A binder to this site on a Pseudomonas NIPSNAP domain-containing protein had to cover nonpolar side chains on helices and strands while accommodating the charged groups scattered among them. Every structure and effect on binding described here came from computation rather than experiment.

Target sequence: MITCHVRYVIDPYQLTEFEAYAKAWLDIVERLGGTHHGYFLPSEGASNIAYCLFSFPSLADYESYRHIALTDPQSTALVESLVQKKFIVSYERSFLRPLLP

Starting antibody Fv: VH: QVQLQQSGPRLVRPSQTLSLTCAISGDSISTRVDSESWIRQSPSRGLEWLGRTHPKHPGVNDYAVSVKSRITVNPDTSRNQFTLQLNSVTPEDTALYYCARSGFFSGGFIVGAFQYWGQGTLVTVSS VL: QSALTQPASVSGSPGQSITISCTGTSSAMGLDNDFNWYQQHPDKAPKVLLYEHFLRHSGVSSRFSGSKSGNTASLTISGLQAEDQADYHCSSLDDFGEDVFGGGTKLTVL

Co-folded model of the target and the binder:
Amino acid sequence: MITCHVRYVIDPYQLTEFEAYAKAWLDIVERLGGTHHGYFLPSEGASNIAYCLFSFPSLADYESYRHIALTDPQSTALVESLVQKKFIVSYERSFLRPLLP
Amino acid sequence: QVQLQQSGPRLVRPSQTLSLTCAISGDSISTRVDSESWIRQSPSRGLEWLGRTHPKHPGVNDYAVSVKSRITVNPDTSRNQFTLQLNSVTPEDTALYYCARSGFFSGGFIVGAFQYWGQGTLVTVSS
Amino acid sequence: QSALTQPASVSGSPGQSITISCTGTSSAMGLDNDFNWYQQHPDKAPKVLLYEHFLRHSGVSSRFSGSKSGNTASLTISGLQAEDQADYHCSSLDDFGEDVFGGGTKLTVL
């Protein structure tokens, strides 16, 4: 199992747009074969930093998900919104080995 | 199979506008969230990205700071093409010019690797 | 000077493994976005080898592998072959949305 961690730097004037984007990805990742562990939005501290975690059985499964997402109508609609509004300033993606109880 | 085919002049005089066209076959420019870019290569600067257009989102273009005042990249969805216009060229603009398509989905701002490249057009700027 | 630094050249013998580095010159350039790798033979357009640091593009040999540690990405070529003699470029997206390329590395197979 491999877990993808993403740290987002969000446009502080577009937090609502990011939340709608993130909420939709919760369902899309599950539909496309992954397990989404949630988005973690600003509460206290930095006002424009968010995180998410999602997992696939392997990197090969992540690659397959990625290719399917490029043509999936729900995914492409979200990407069009991001391209238009640019509510994500930057991001850092890491692939982690989970250590669970 | 997606293919990118370039056309345009190979010699341009200083102060003129360099214009190149990239035709896409095997896919529609208007049906995906891919971005379309121009990249040039010279011995002194190596590979240099110049700008991109998002054909589904006209007006959301990105340009390299080094050429931002002189460059325009335009999609032509009716001809399944996109163009480069670089104004007021100098000999420093002499380079091998490539068009390229990058896929979407990198979890952030939406530009991935350049998976498809045109054949290249060597453009010389001289009097 | 490029914000991504690569060695100008590397060399190796057939069957050896070699590694080409690509280092961001600031934390904003090297830490927050994905690295990509391209192979370019003489008189040819670049072709993508790796994207998102280590994912191989369709049809790329498993002899090519990638990694990232901090702001340094690495391309490793195992079982070096004569056809691997080419220029290799890394790229990343900077914090301003511009694509940035390294200066390129010429690989010579001896």

Numbering is sequential along each chain, and numbered residues without a heavy-chain or light-chain label belong to the target. Each candidate was made from, and compared with, the best design so far, the incumbent.

The first candidate combined heavy-chain I110W with light-chain D32Y. The isoleucine had packed against Leu82 and Val83, and the aspartate had paired backbones with Glu92. With these substitutions, the modelled complex seemed more loosely bound. It could not be posed reliably, so its contacts offered no explanation.

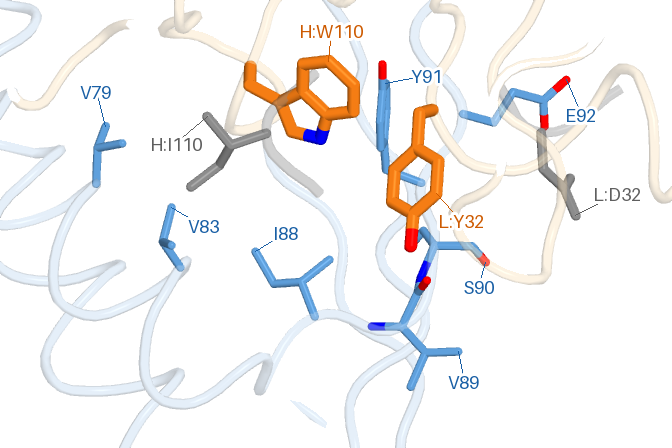
Light-chain D32Y and heavy-chain I110W overlaid on the earlier pose near Val83, Tyr91 and Glu92, with old side chains gray, new ones orange and target residues blue. Dashes in these pictures mark polar contacts in a single prediction; the text counts only contacts that most of the models share.

Heavy-chain V60S and light-chain D32L/N33S replaced a valine against Val83 and Gln84, the same aspartate, and an asparagine grazing Tyr91. Predicted binding came out stronger, and the candidate became the incumbent. The heavy-chain serine hydrogen-bonded with Val83 and Lys86, and the light-chain serine with the Tyr91 backbone. These bonds and the removal of a like charge near Glu92 may all have contributed.

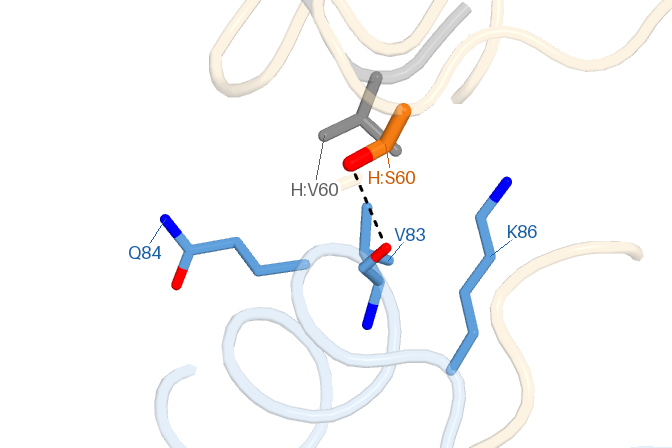
Heavy-chain V60S beside Val83, Gln84 and Lys86.

Heavy-chain G107D/I110L came with light-chain A28D. The glycine backbone had bonded to Tyr21 and the isoleucine had touched Val83, while the alanine had no steady partner. The predicted grip loosened. The heavy-chain aspartate paired with Arg93, but the leucine lost Val83, a possible cost.

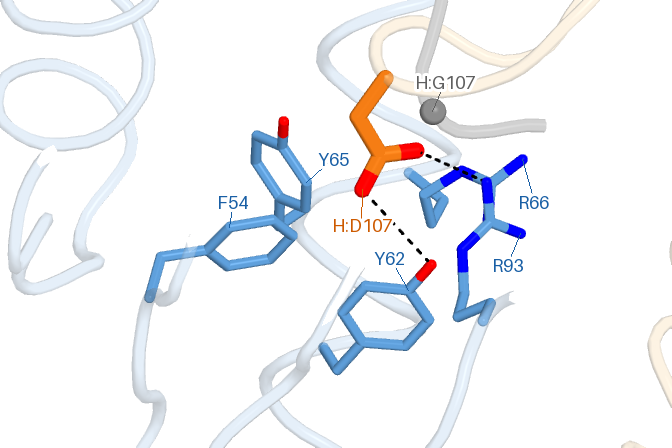
Heavy-chain G107D near Phe54, Tyr65 and Arg93.

Heavy-chain V33T/G107D/I110L repeated that pair and changed a valine lying against Val79 and Glu80. This candidate was predicted to bind more loosely. Threonine touched Thr76 and Glu80, aspartate again reached Arg93, and leucine again disengaged, casting suspicion on the shared pair.

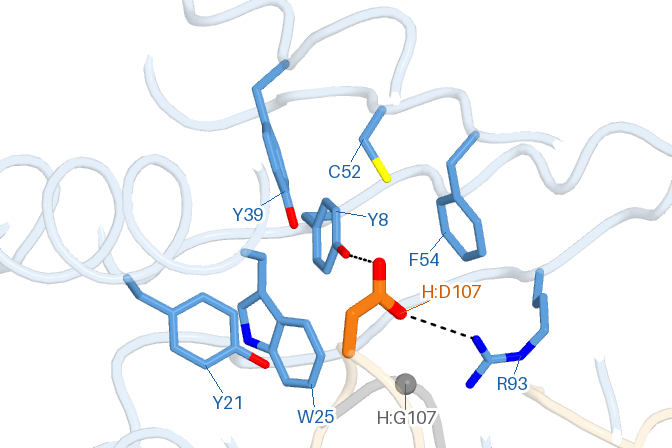
Heavy-chain G107D among Tyr21, Trp25, Phe54 and Arg93.

Heavy-chain G107D alone replaced the glycine bonded to Tyr21. It seemed to hurt computed binding. The aspartate lay against Phe54 and bonded to Tyr8 through its backbone, without a salt bridge. In this version of the loop, stripping water from a carboxylate may have cost more than its contacts returned.

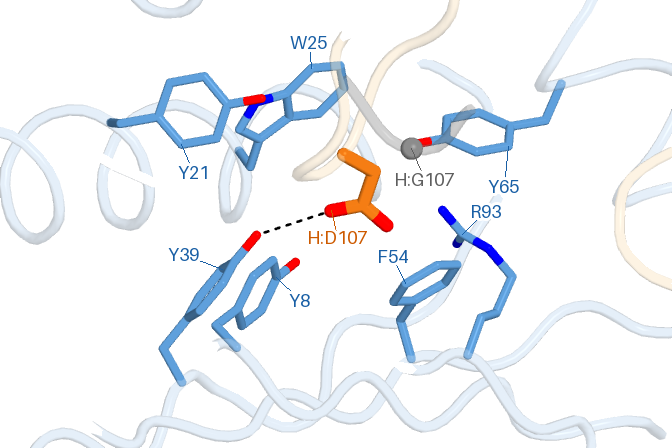
Heavy-chain G107D near Tyr8, Tyr21 and Phe54.

Heavy-chain G103L/S106G and light-chain D95A altered residues that only brushed the target: the first at Leu70, the second at Arg66 and Arg93, the third at Val89 and Ser90. Predicted association was on par with the incumbent, which was retained. No replacement made a firm contact, consistent with these positions contributing little at this stage.

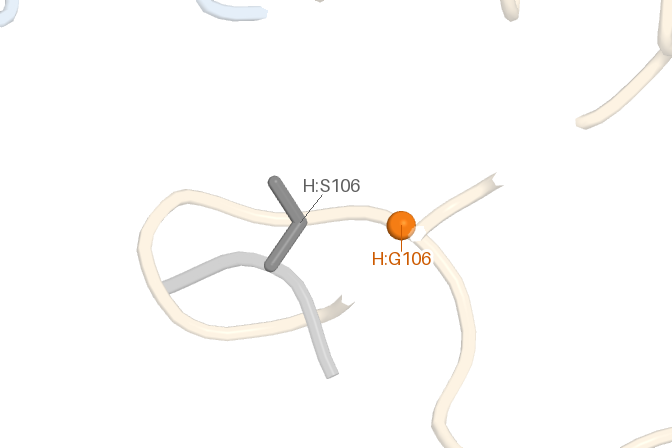
Heavy-chain S106G, with the old binder overlaid on the new pose and no target residue close enough to draw.

Heavy-chain F109L/I110P and light-chain L55Y changed a phenylalanine against Leu82 and Tyr91, the isoleucine against Val83, and a leucine against Leu59, Tyr62 and Glu63. The modelled complex seemed more loosely bound. The new leucine touched Ile88 and Tyr91, proline kept Val83, and tyrosine hydrogen-bonded to Leu59 and Glu63. Lost packing at Leu82 and Tyr62, or proline's rigidity, may have outweighed those bonds.

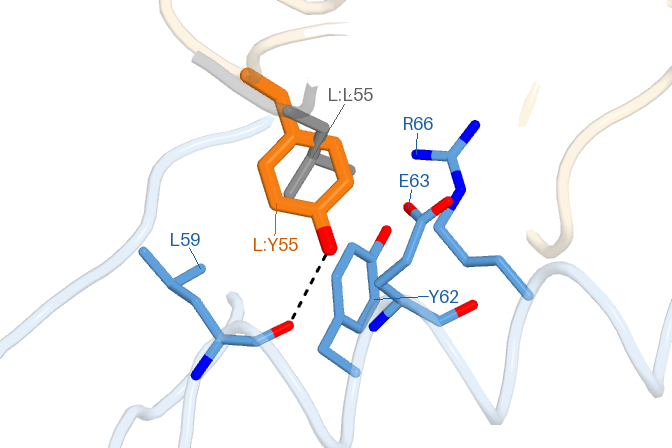
Light-chain L55Y beside Leu59, Tyr62 and Glu63.

Heavy-chain G107D/Q115D changed the glycine at Tyr21 and a glutamine without steady contacts. Predicted binding came out weaker. Heavy-chain Asp107 paired with Arg93, but heavy-chain Ser60 lost its bond to Val83, suggesting that the changes unsettled another loop.

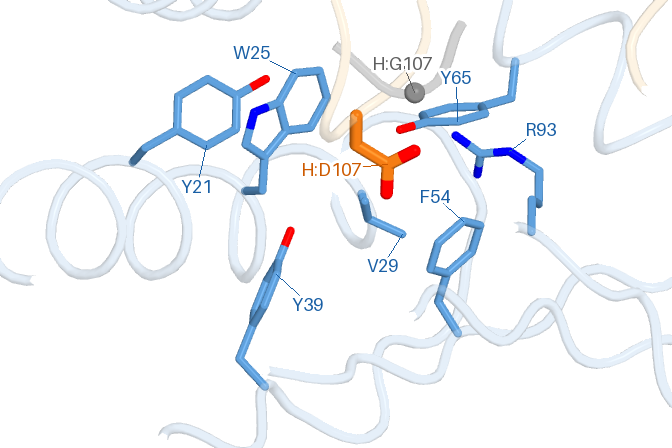
Heavy-chain G107D near Trp25, Phe54 and Arg93.

Heavy-chain F109G removed the ring resting against Leu82 and Tyr91. The predicted grip tightened, and the substitution was kept. Glycine scarcely reached either residue, while heavy-chain His57 regained Glu80 and several light-chain contacts lapsed. The contacts did not explain the gain, though extra room or backbone freedom might have.

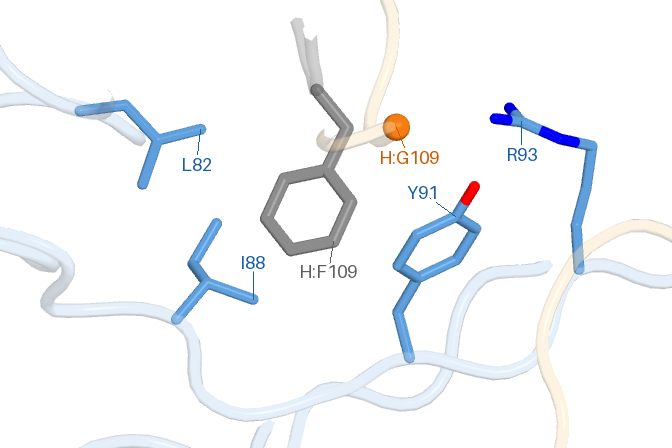
Heavy-chain F109G near Leu82, Ile88 and Tyr91.

Heavy-chain I110L and light-chain Y51N/D95N replaced the isoleucine, now against Tyr91, a tyrosine grazing Arg66, and the aspartate near Val89. The candidate was predicted to bind far more loosely. Light-chain Asn51 bonded to Arg66, but leucine found no steady partner, and light-chain packing against Arg93 and Phe95 diminished, plausibly the greater effect.

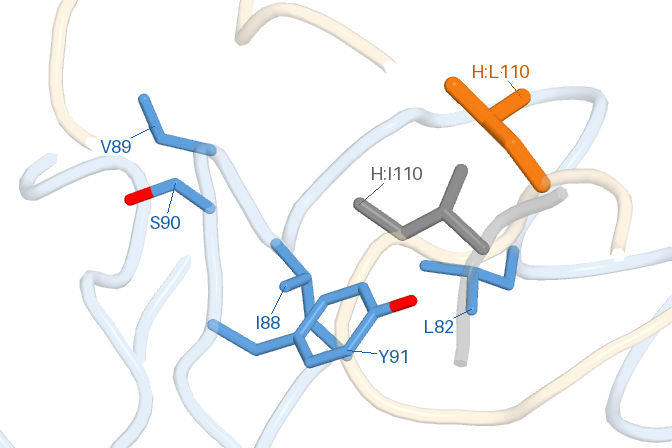
Heavy-chain I110L near Leu82, Ile88 and Tyr91.

Heavy-chain H54Y/G107D changed a histidine against Val83 and the glycine, now skimming Tyr8 and Arg93. The pair seemed to help computed binding and was carried forward. Tyrosine kept Val83, while aspartate packed against Trp25 and Phe54, paired with Arg93 and hydrogen-bonded to Tyr65. Removing heavy-chain Phe109 earlier may have let the carboxylate settle better, although the tyrosine's share could not be separated.

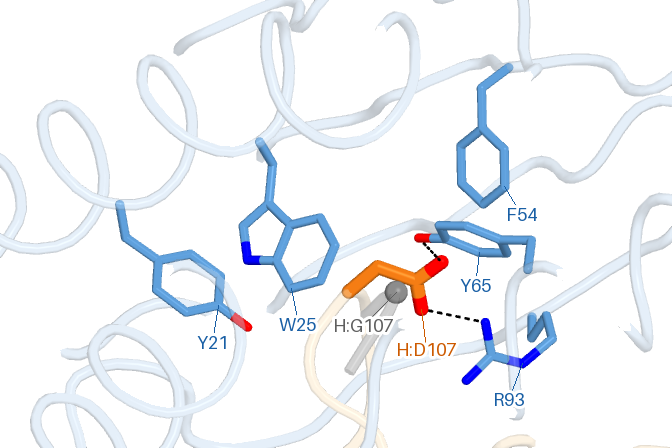
Heavy-chain G107D among Trp25, Phe54, Tyr65 and Arg93.

Heavy-chain S106Q/G108L and light-chain L55I replaced a serine contacting Tyr21 and Trp25, a glycine grazing the strands, and the leucine against Leu59, Tyr62 and Glu63. Predicted association was strongly disfavored. Glutamine added Ala69, Ser75 and Val79, and the new leucine packed against Val6, Tyr91 and Arg93. However, isoleucine missed Leu59 and heavy-chain Asp107 left Phe54, so the added bulk may have displaced better contacts.

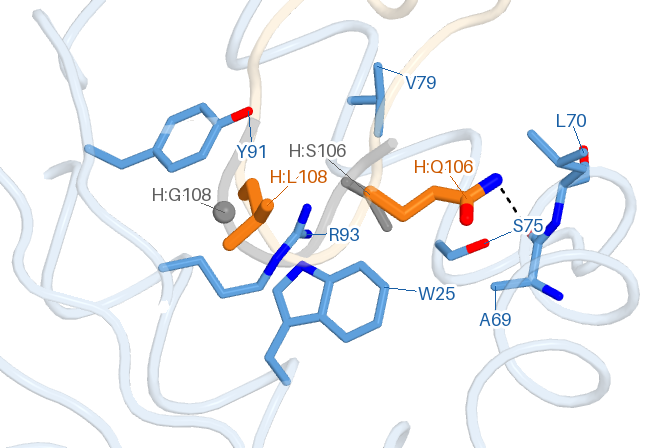
Heavy-chain S106Q/G108L near Trp25, Val79, Tyr91 and Arg93.

Heavy-chain Y54I/H57L/N61Q changed the tyrosine at Val83, a histidine hydrogen-bonded to Glu80 and Gln84, and an asparagine brushing Lys86. The modelled complex seemed far more loosely bound. Leucine touched Glu80 and Val83 but could not replace the histidine's bonds, and heavy-chain Ser60 lost its own. This broken polar network was a likely cause.

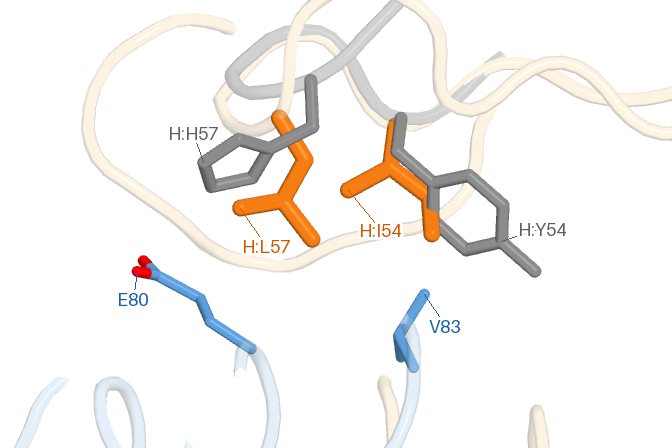
Heavy-chain Y54I/H57L near Glu80 and Val83, with the old binder overlaid on the new pose.

Heavy-chain S106Y and light-chain F54Y/L55F replaced the serine at Tyr21 and Trp25, a phenylalanine against Leu59 and Phe95, and the leucine beside Tyr62. Predicted binding came out weaker. The new phenylalanine added Phe95, but the light-chain tyrosine lost Leu59. The heavy-chain tyrosine, perhaps too large, lost the backbone bond to Tyr21.

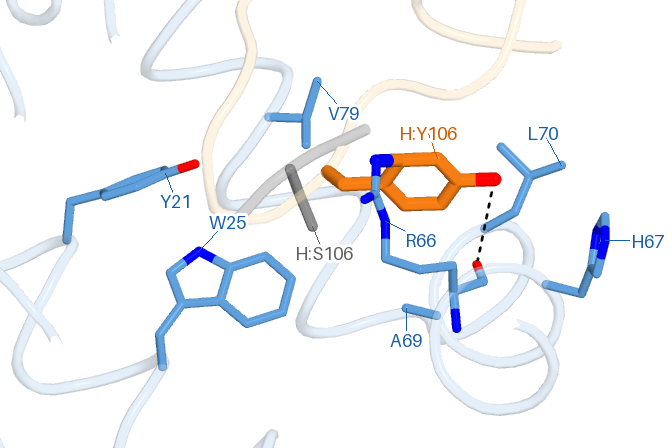
Heavy-chain S106Y near Tyr21, Trp25 and Arg66.

Heavy-chain R32V/V111G and light-chain L31R changed an arginine grazing Leu70 and Thr71, a valine grazing Tyr91, and a leucine without steady contacts. The predicted grip tightened, giving a new incumbent. The new valine packed against Glu80, and the new arginine formed a salt bridge with Glu92 that may have outweighed repulsion from nearby Arg7.

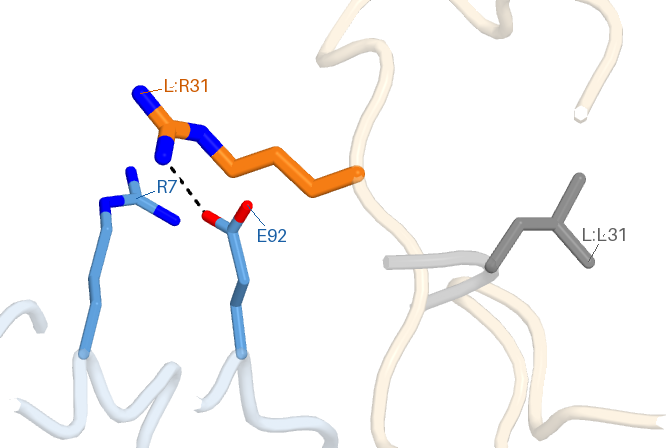
Light-chain L31R near Arg7 and Glu92, with the old binder overlaid on the new pose.

Heavy-chain S60W/G109E and light-chain R31K replaced the serine bonded to Val83 and Lys86, the glycine near Leu82 and Tyr91, and that arginine. The candidate was predicted to bind far more loosely. Tryptophan packed against Val83 and Gln84 without the serine's bonds, glutamate touched Tyr91, and lysine lost Glu92 while staying near Arg7. The missing polar contacts probably contributed.

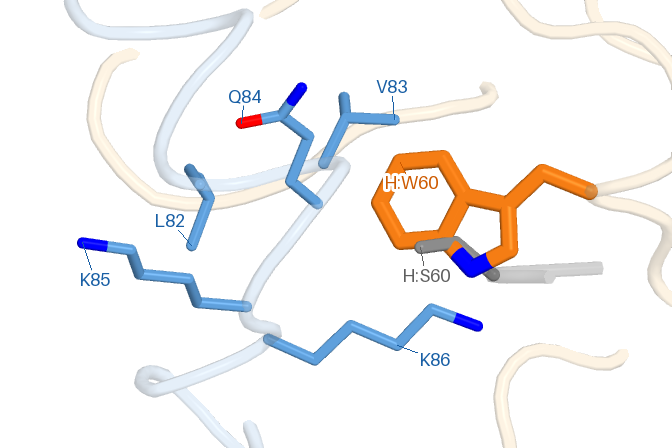
Heavy-chain S60W beside Val83, Gln84 and Lys86.

Heavy-chain H57L/F104Y/G109M changed the histidine bonded to Glu80 and Gln84, a phenylalanine whose backbone bonded to Arg66, and the same glycine. These seemed to hurt computed binding greatly. Methionine touched Tyr91 and tyrosine only brushed Leu70. The hydrogen bonds of heavy-chain positions 57 and 60 again vanished together, implicating the histidine's removal without isolating it.

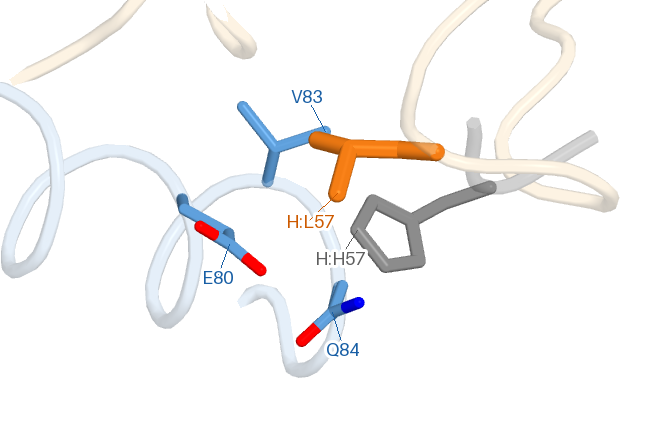
Heavy-chain H57L beside Glu80, Val83 and Gln84.

Heavy-chain F104L/I110L and light-chain D95N replaced that phenylalanine, the isoleucine against Leu82 and Val83, and the aspartate skimming Val89 and Ser90. Predicted association was favored over the incumbent, and all were kept. Heavy-chain Leu104 packed against Val79, heavy-chain Leu110 this time held Leu82 and Val83, and the asparagine stayed peripheral. Heavy-chain Phe105 shifted onto Trp25, Tyr65 and Arg66, suggesting that the loop had repacked.

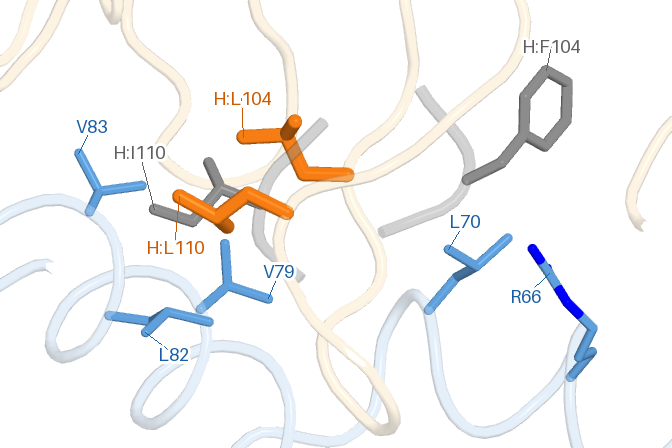
Heavy-chain F104L/I110L near Val79, Leu82 and Val83.

That candidate was the best overall, with a confidently modelled interface and far better predicted binding than the start. It carried heavy-chain R32V/H54Y/V60S/F104L/G107D/F109G/I110L/V111G and light-chain L31R/D32L/N33S/D95N.

Final design: VH: QVQLQQSGPRLVRPSQTLSLTCAISGDSISTVVDSESWIRQSPSRGLEWLGRTYPKHPGSNDYAVSVKSRITVNPDTSRNQFTLQLNSVTPEDTALYYCARSGLFSDGGLGGAFQYWGQGTLVTVSS VL: QSALTQPASVSGSPGQSITISCTGTSSAMGRLSDFNWYQQHPDKAPKVLLYEHFLRHSGVSSRFSGSKSGNTASLTISGLQAEDQADYHCSSLDNFGEDVFGGGTKLTVL

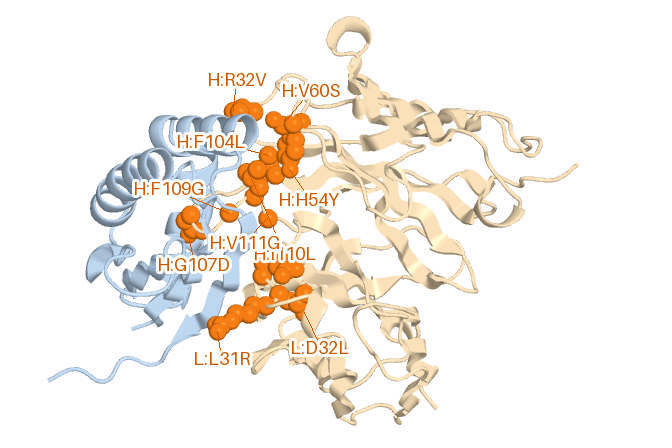
The final complex, with the target pale blue, the binder pale orange and side chains that differ from the start as orange spheres.

The predictions favored a binder that surrounded Arg93 with carboxylates, from heavy-chain Asp107 and light-chain Asp34 and light-chain Glu52, and met Glu92 with light-chain Arg31. Nonpolar side chains at heavy-chain positions 104, 105 and 110 covered the helical surface around Trp25, Val79 and Val83, while those at light-chain positions 54 and 55 covered Leu59, Tyr62 and Phe95. The stretch from Glu80 to Lys86 suited hydrogen-bonding partners, heavy-chain His57 and heavy-chain Ser60.

Candidates that made those two positions hydrophobic, or enlarged heavy-chain positions 106 or 108, were disfavored, though always alongside other substitutions. Glycine at heavy-chain position 109 was the only predicted gain shown in isolation. Heavy-chain Asp107 and heavy-chain Leu110 entered improved designs only after neighboring side chains had been trimmed, which suggested that the predictions favored leaving this loop room to settle over filling it with bulk.